The target is glycine cleavage system H protein from Aromatoleum aromaticum.

Target sequence: MSNVPAELKYTKSHEWIRVEADGSLTIGVTDHAQEALGDVVFLELPEAGRQLAAGEACAVIESVKAASDIYAPVDGEVIASNQDAVDAPESVNADAYAAWLFKLKPANAGDVAALLDAQGYQAEIANA

Starting nanobody, numbered sequentially along the chain: QVQLQESGGGLVQPGGSLRLSCAASGFTSSIRIMSWVRQAPGEGREWVSSIVSRNGSTYYDDSVKGRFTIARDNVKNTLYLLMDSLKSDDTAVYYCTTFVRDRVTGRIVDVWGQGTQVTVSS

Predicted complex (target, then binder):
Amino acid sequence: MSNVPAELKYTKSHEWIRVEADGSLTIGVTDHAQEALGDVVFLELPEAGRQLAAGEACAVIESVKAASDIYAPVDGEVIASNQDAVDAPESVNADAYAAWLFKLKPANAGDVAALLDAQGYQAEIANA
Amino acid sequence: QVQLQESGGGLVQPGGSLRLSCAASGFTSSIRIMSWVRQAPGEGREWVSSIVSRNGSTYYDDSVKGRFTIARDNVKNTLYLLMDSLKSDDTAVYYCTTFVRDRVTGRIVDVWGQGTQVTVSS
């Protein structure tokens, strides 16, 4: 059973979101997603300053057997991308929740309330 | 965009060997990984092996490890699968695959060849 930390928010497309004390968002892919992908070999992450719409494909994760777009969870501006993850994509497999991918400044602070909590995400992946 | 064409399949006896080829054409400089996937009659698709362009790393499904070797000739843009010690359960259509960004949607999609049949029968 995949690890789903209780303090994070989630999407149906298998992104995890940590809401930081300053209101910024840190985003990565879930443990469930890295298990399904297999060995991750490539990441393409968004440039800082890019404006994203909720649901917009903004990053790419590729493994030995699958490739997937990564989607913006809410409207916002990219404020950072994790070059260490790009340089060592296997870090996603080692610990998906430590291997953050990019950070957003959300356009509307309240938008995160519509994201799944851990229990809702557990239900989502149980039916997959 | 990217086109893939497999060849080299055939009928072999158990314990025999084959070399499959996959010619890649089009905008091949964007290819980051190439893979072999097989499909036996009435079965789902089974990933077999992959090679990563940037560092040449190779990966194999446990069922073929030690018997199959994936290699890529970057000059010819050709992917190979060297199959040794073939067993009857290796019988399948073998496909060469990669991932590309679709120009219309901007999304990552699979590209597949037409497949080449491998039959292992005594």
């Amino acid at each position: 059973m995949s690890n789903v930390p209780a303090e994070l928010k989630y999407t149906k497309s298998h992104e995890w979101i940590r809401v930081e004390a300053d209101g910024s968002l840190t985003i990565g892919v879930t443990d469930h997603a890295q298990e399904a992908l297999g060995d991750v070999v490539f990441l393409e992450l968004p440039e800082a300053g890019r404006q994203l719409a909720a649901g917009e494909a903004c990053a790419v994760i590729e493994s030995v057997k699958a490739a997937s777009d990564i989607y913006a969870p809410v409207d916002g501006e990219v404020i950072a991308s994790n070059q260490d993850a790009v340089d060592a994509p296997e870090s996603v497999n080692a610990d998906a929740y430590a291997a953050w991918l990019f950070k957003l400044k959300p356009a509307n602070a309240g938008d995160v309330a519509a994201l799944l909590d851990a229990q809702g995400y557990q239900a989502e992946i149980a039916n997959a | 965009q990217v086109q893939l064409q497999e060849s080299g399949g055939g009928l072999v006896q158990p314990g025999g060997s084959l070399r499959l080829s996959c010619a890649a054409s089009g905008f091949t400089s964007s290819i980051r990984i190439m893979s072999w996937v097989r499909q036996a009659p009435g079965e789902g698709r089974e990933w077999v092996s992959s090679i990563v362009s940037r560092n040449g790393s190779t990966y194999y499904d446990d069922s073929v490890k030690g018997r199959f070797t994936i290699a890529r000739d970057n000059v010819k843009n050709t992917l190979y699968l060297l199959m040794d010690s073939l067993k009857s359960d290796d019988t399948a259509v073998y496909y060469c695959t990669t991932f590309v960004r679709d120009r219309v949607t901007g999304r990552i999609v699979d590209v597949w060849g037409q497949g080449t049949q491998v039959t292992v029968s005594s």

All structures and binding outcomes here are computer predictions from a modelled interface, not measurements.

## Mutant 1

What happens when the binder's CDR3 takes R101G and I108V?

Result: Predicted affinity is far lower than for the starting design, which stays. Binder R101 forms salt bridges with target E44 and D69, while binder I108 rests against target V60 and A67 and makes a backbone hydrogen bond to D69. Losing charge and bulk may weaken this patch, but the mutant cannot be placed reliably.

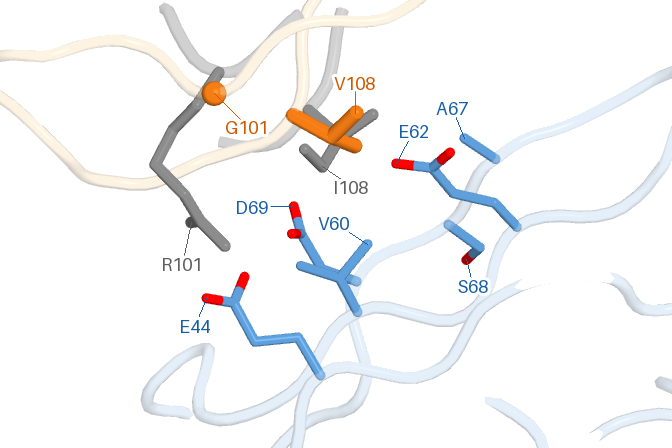
R101G and I108V near target E44, V60, A67 and D69, with old side chains gray, new ones orange and target residues blue. Here and below, any dashes link polar atoms that lie close in one sampled model; the text counts only contacts that most of the models share.

## Mutant 2

How do R32A in CDR1 and R54K in CDR2 fare?

Result: The pair underperforms the start in silico. Alanine gives up the salt bridge to target E62 and most contact with target F42, which binder K54 only brushes. Binder S50 and W47 also let go of target V64 and K65, respectively, so the cost may extend beyond the swapped residues.

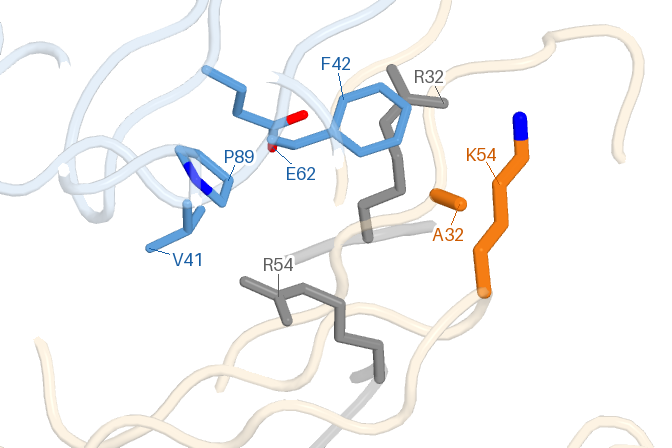
R32A and R54K near target F42 and E62.

## Mutant 3

What do R107P and I108L do in CDR3?

Result: They come out behind the start in the prediction. Proline loses arginine's packing against target D69 and Y71. Leucine touches target A67 and S68 but lacks the V60 contact and the backbone hydrogen bond to D69, suggesting a poorer fit along this strand.

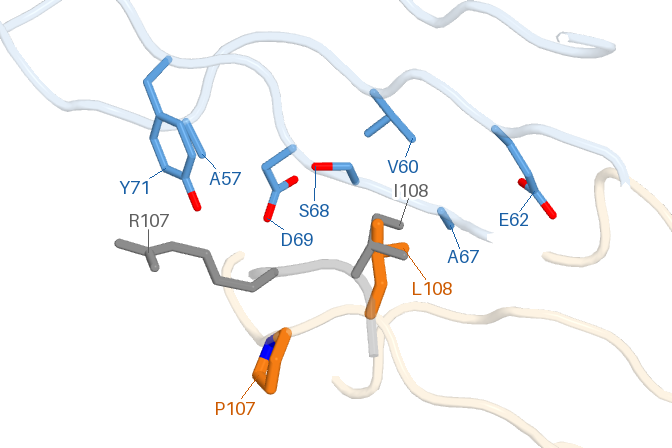
R107P and I108L near target V60, A67, D69 and Y71.

## Mutant 4

What follows from V52L and N55D in CDR2?

Result: Predicted affinity is higher, making this the best design so far. The larger L52 keeps valine's hydrophobic contact with target V41, and binder position 55 has no lasting partner before or after. Binder Y59 leaves target V41, and binder R101 loses its bridge to target D69. These contacts do not explain the gain.

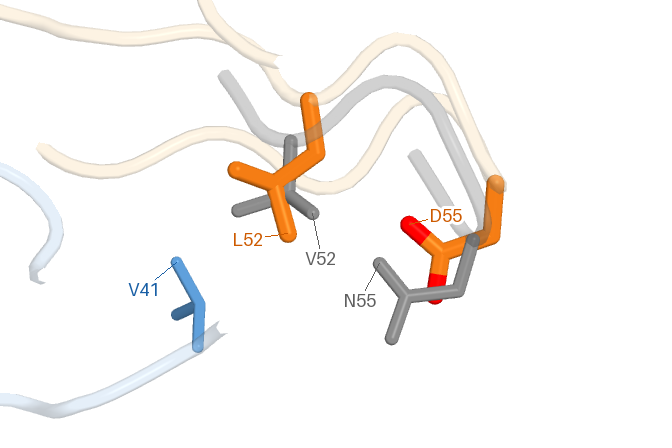
V52L and N55D with target V41.

## Mutant 5

How does this design respond to L52G and I108V?

Result: The swaps are expected to hurt badly and are dropped. Glycine has no side chain to lay against target V41, whereas binder V108 retains target V60, A67 and the backbone bond to D69. That points tentatively to lost packing or added flexibility in CDR2.

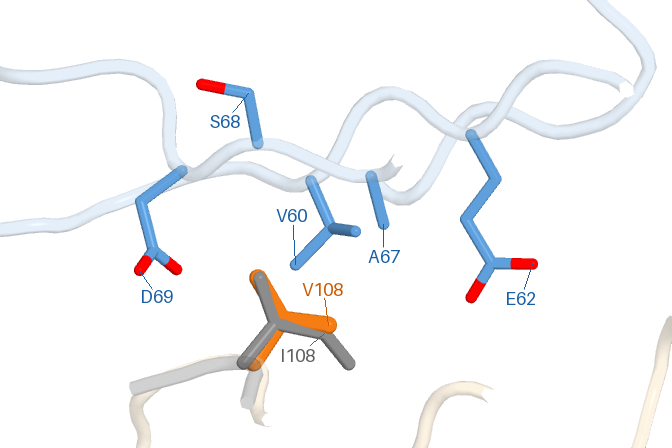
I108V near target V60, A67, S68 and D69.

## Mutant 6

What if I108L is paired with R107I?

Result: The mutant underperforms the best design so far in silico. Binder I107 loses arginine's packing with target D69 and Y71 and its hydrogen bond to Y71. Binder L108 again forfeits target V60 and the backbone bond to D69, hinting that side-chain branching matters here.

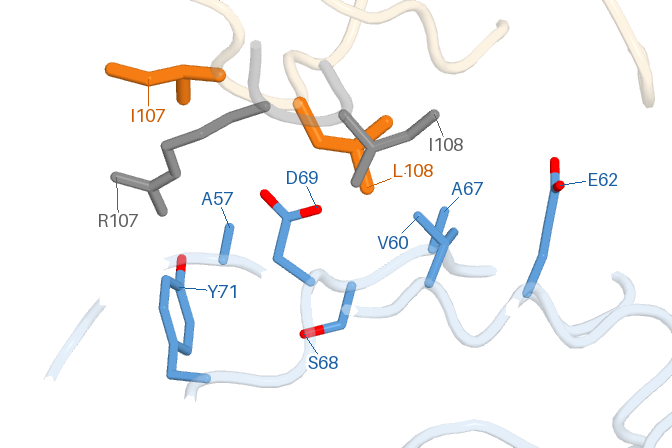
R107I and I108L near target V60, D69 and Y71.

## Mutant 7

Where do the CDR2 swaps S50A and Y59L leave the binder?

Result: It comes out far behind in the prediction, so neither is kept. Binder S50 touches the target's loop residue V64 and hydrogen-bonds to its backbone; alanine, lacking a hydroxyl, does neither. Binder L59 still meets V64. The missing bond is a plausible cause, though losing the aromatic ring may also matter.

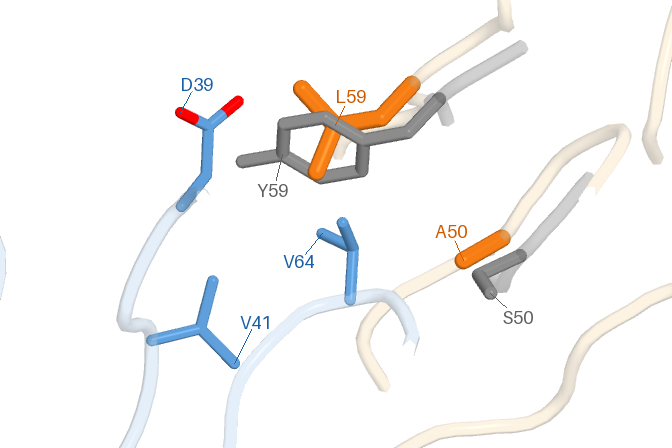
S50A and Y59L near target V41 and V64.

## Mutant 8

What is the effect of F99V with R107P in CDR3?

Result: Predicted affinity is about unchanged, and the swaps are not adopted. Valine keeps target A67 but loses K65 and A66, while proline only grazes target D69. Binder R54 gains packing with target F42 and a salt bridge to E62, which may offset these and other losses.

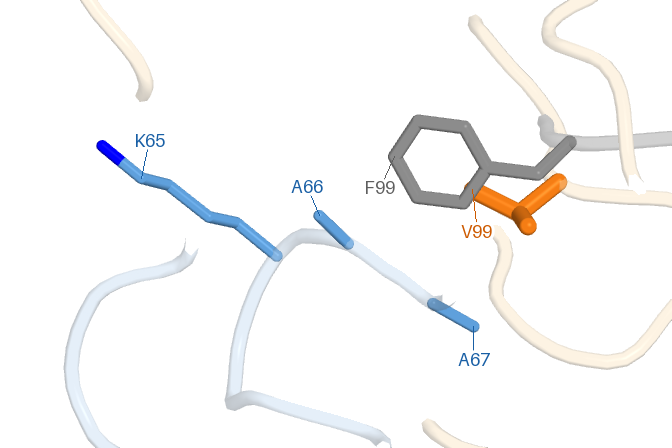
F99V near target K65, A66 and A67, with the old binder laid onto the new pose.

## Mutant 9

What about F99M and R107L at the same positions?

Result: This pair outperforms the best design so far in silico and is carried forward. Flexible methionine lies against target A66 and A67, and leucine offers a nonpolar surface to the ring of target Y71. Binder I33 also gains A66 and A67, while binder R54 replaces R32 against target F42. Better packing may be responsible, but neither swap can take sole credit.

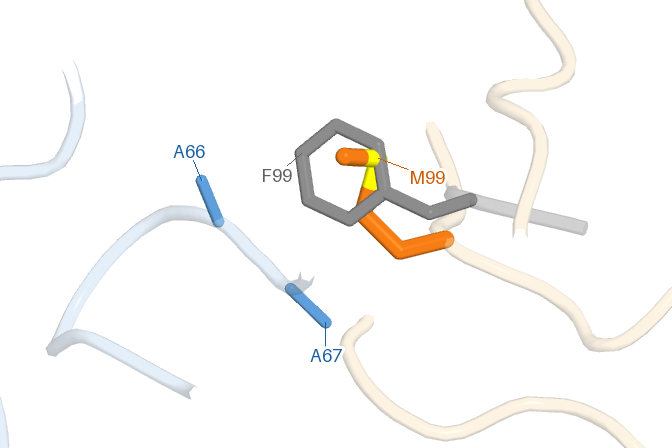
F99M near target A66 and A67, with the old binder laid onto the new pose.

## Mutant 10

How do R32Y in CDR1 and M99A in CDR3 work together?

Result: They come out ahead in the prediction, giving a new best design so far. Binder position 32 trades salt bridges with target E44 and E62 for tyrosine packing against target A67, which the small A99 now scarcely reaches. Binder I33 moves from A67 to target K65. Shrinking one side chain may make room for the other's ring.

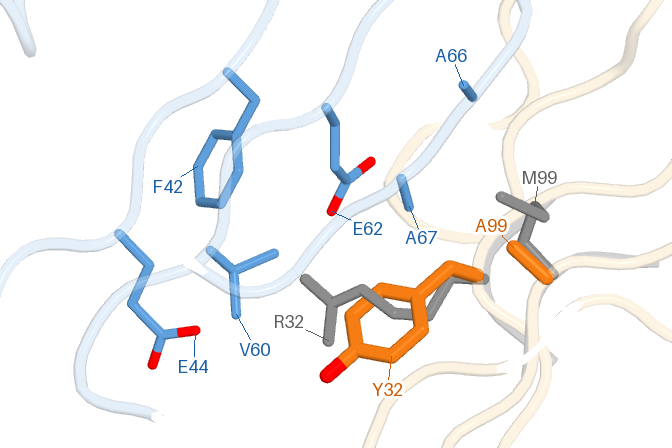
R32Y and M99A near target E44, E62, A66 and A67.

## Mutant 11

What comes of I33E in CDR1 and R101K in CDR3?

Result: Predicted affinity is much lower, and both are discarded. No dependable arrangement emerges to show new contacts. Glutamate puts a charge where isoleucine packs against target K65, which may be costly despite that lysine's opposite charge. Binder K101 stays positive but might not reproduce arginine's bridge to target D69.

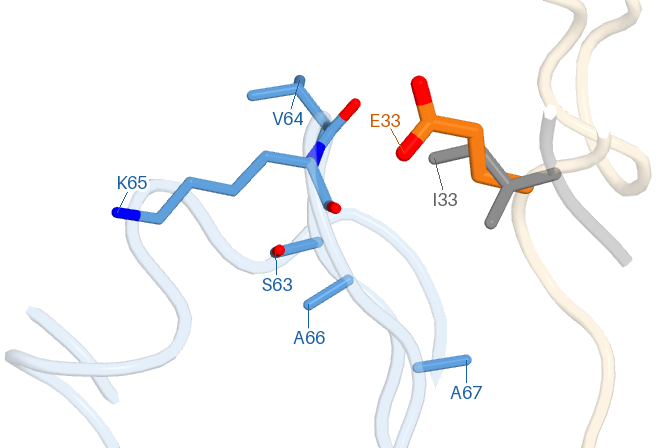
I33E near target V64, K65 and A66.

## Mutant 12

What changes with Y32F in CDR1 and S50G in CDR2?

Result: The pair is expected to hurt and is set aside. Phenylalanine keeps target A67 and adds contact with E62, whereas glycine loses serine's hydrogen bond to the target V64 backbone. As with S50A, the missing serine hydroxyl seems the likelier cause.

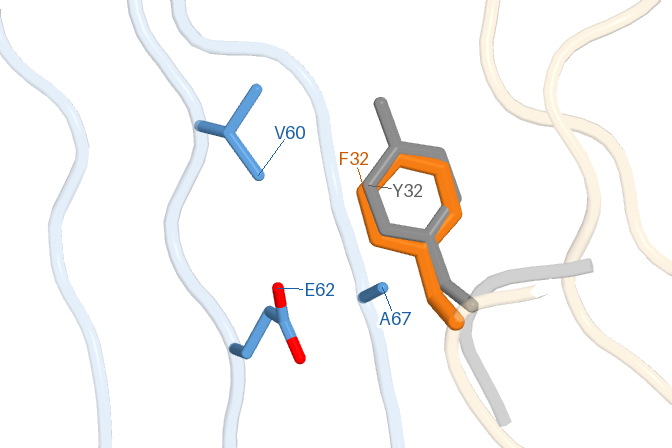
Y32F near target V60, E62 and A67.

## Mutant 13

How does the binder take Y59R in CDR2 and R101Y in CDR3?

Result: It heavily underperforms the best design so far in silico. Arginine brings charge to a position that meets the hydrophobic target V64, and tyrosine cannot form a salt bridge with target D69. Either could matter, but the modelled complex is too uncertain to tell.

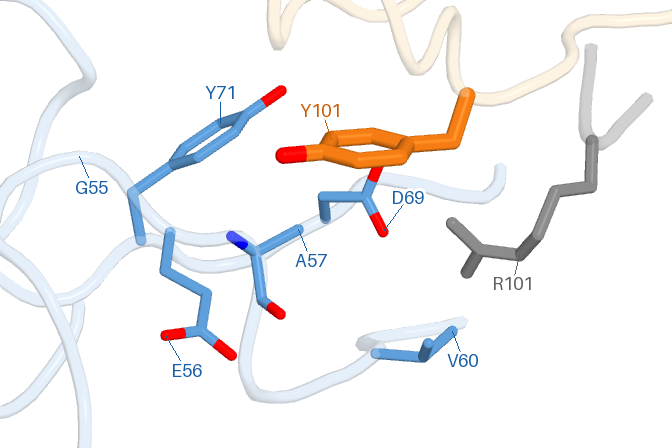
R101Y near target V60, D69 and Y71, with the mutant laid onto the earlier design's pose.

## Mutant 14

What do S50W in CDR2 and L107V in CDR3 bring?

Result: The mutant falls far behind in the prediction and is not kept. Tryptophan probably crowds the spot where serine bonds to the target V64 backbone, and valine has less reach toward target Y71. Without a trustworthy placement, both explanations remain guesses.

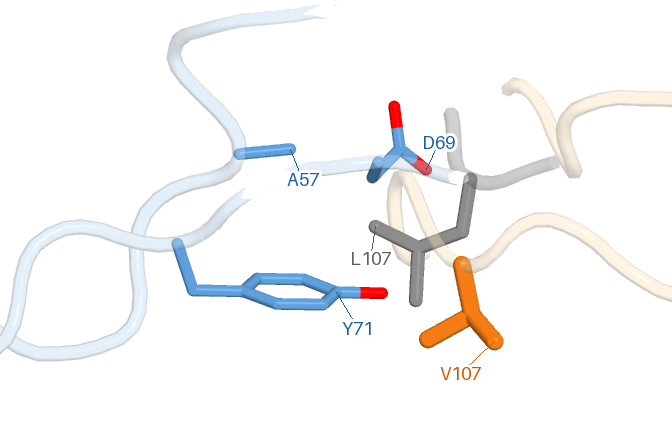
L107V near target A57, D69 and Y71, with the mutant laid onto the earlier design's pose.

## Mutant 15

What happens with A99R and L107R in CDR3?

Result: The prediction is roughly level, so the best design so far stands. Binder R99 contacts target A66 and A67 and hydrogen-bonds to the A67 backbone. Binder R107 keeps target Y71 and bonds to the backbone of target G55. The cost of pulling charged groups from water may cancel these additions.

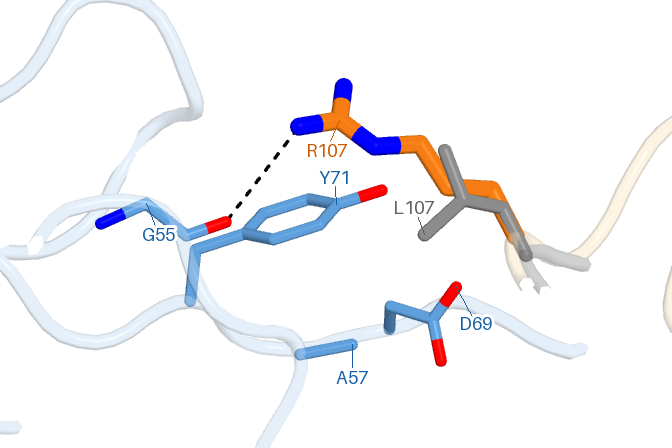
L107R near target G55, D69 and Y71.

## Mutant 16

How do I33H in CDR1 and R101N in CDR3 compare?

Result: They perform about as well in silico as the best design so far, which is retained. Histidine keeps target K65 and adds A66, while asparagine loses the bridge to target D69. Binder Y32 and L52 gain target E62 and V64, respectively, so extra packing may make up for the bridge.

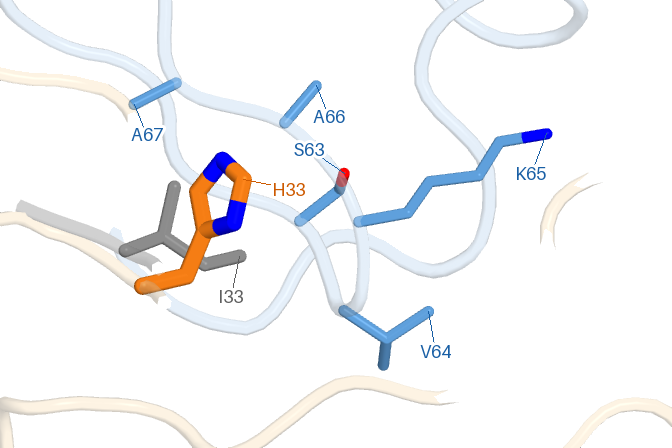
I33H near target K65 and A66.

## Mutant 17

And if R101N comes with I33P?

Result: Predicted affinity is far lower, and the pair is dropped. The mutant has no reliable modelled contacts, but it differs from mutant 16 only at binder position 33, which implicates proline. Its rigid ring and missing backbone NH may distort CDR1 beside target K65.

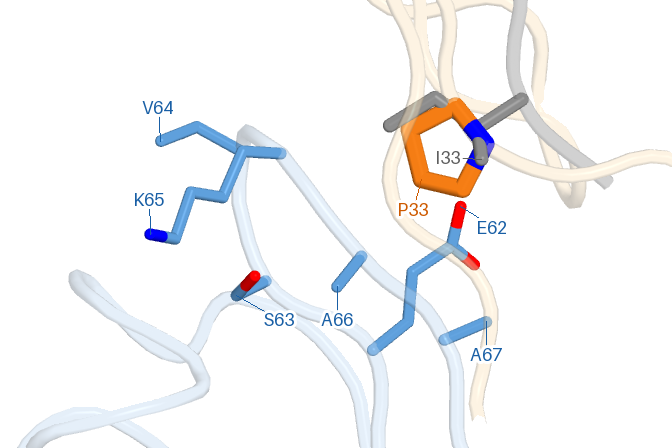
I33P near target V64, K65 and A66.

## Mutant 18

What is the outcome of Y59M in CDR2 with I108R in CDR3?

Result: These swaps are expected to hurt greatly and are not adopted. Methionine still touches target V64, but arginine abandons target V60, S68 and D69 for a salt bridge to E62 and backbone bonds to S63 and V64. The binder shifts, and its S50 loses the hydrogen bond to V64. The new polar contacts apparently cannot replace the original fit.

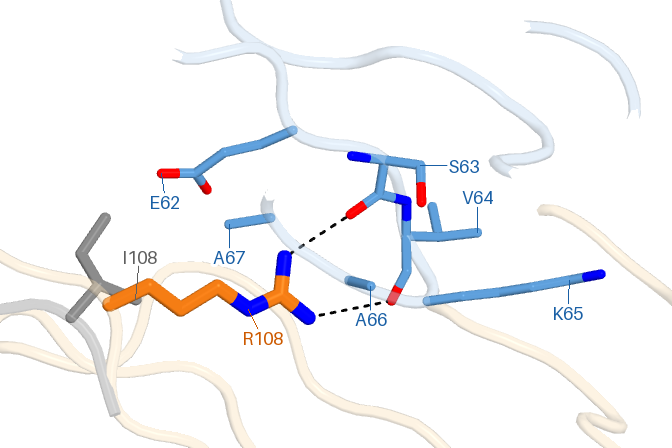
I108R near target E62, S63 and V64, with the old binder laid onto the new pose.

## The overall picture

The best design is mutant 10, whose predicted affinity is far higher than the start's. It carries R32Y, V52L, N55D, F99A and R107L.

Final sequence: QVQLQESGGGLVQPGGSLRLSCAASGFTSSIYIMSWVRQAPGEGREWVSSILSRDGSTYYDDSVKGRFTIARDNVKNTLYLLMDSLKSDDTAVYYCTTAVRDRVTGLIVDVWGQGTQVTVSS

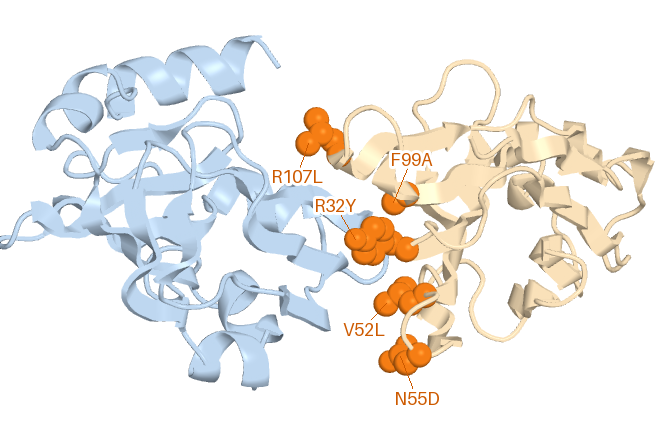
The final complex, with the target pale blue, the binder pale orange and side chains that differ from the start as orange spheres.

The predictions favor a binder that covers the target's V64 and K65 loop and the following strand through Y71. In the confidently modelled final interface, binder W47, Y59 and I33 pack around the loop while the small hydroxyl side chain of S50 bonds to its backbone. Binder I108 supplies branched hydrophobic packing against target V60 and A67 through D69, plus a backbone bond to D69.

Around these, the favored combination has an aromatic binder residue 32 against target A67, a small residue at 99, and leucine at 107 against target Y71. Binder R54 rests on target F42 and pairs with E62. Binder R101 pairs with target D69, though that bridge appears replaceable.

The predictions argue against proline at binder position 33 and, less directly, glutamate there or glycine at 52. Every mutant altering binder S50, Y59 or I108 falls behind, although always with a second swap present. Keeping those side chains looks safer than trading them for bulk or charge.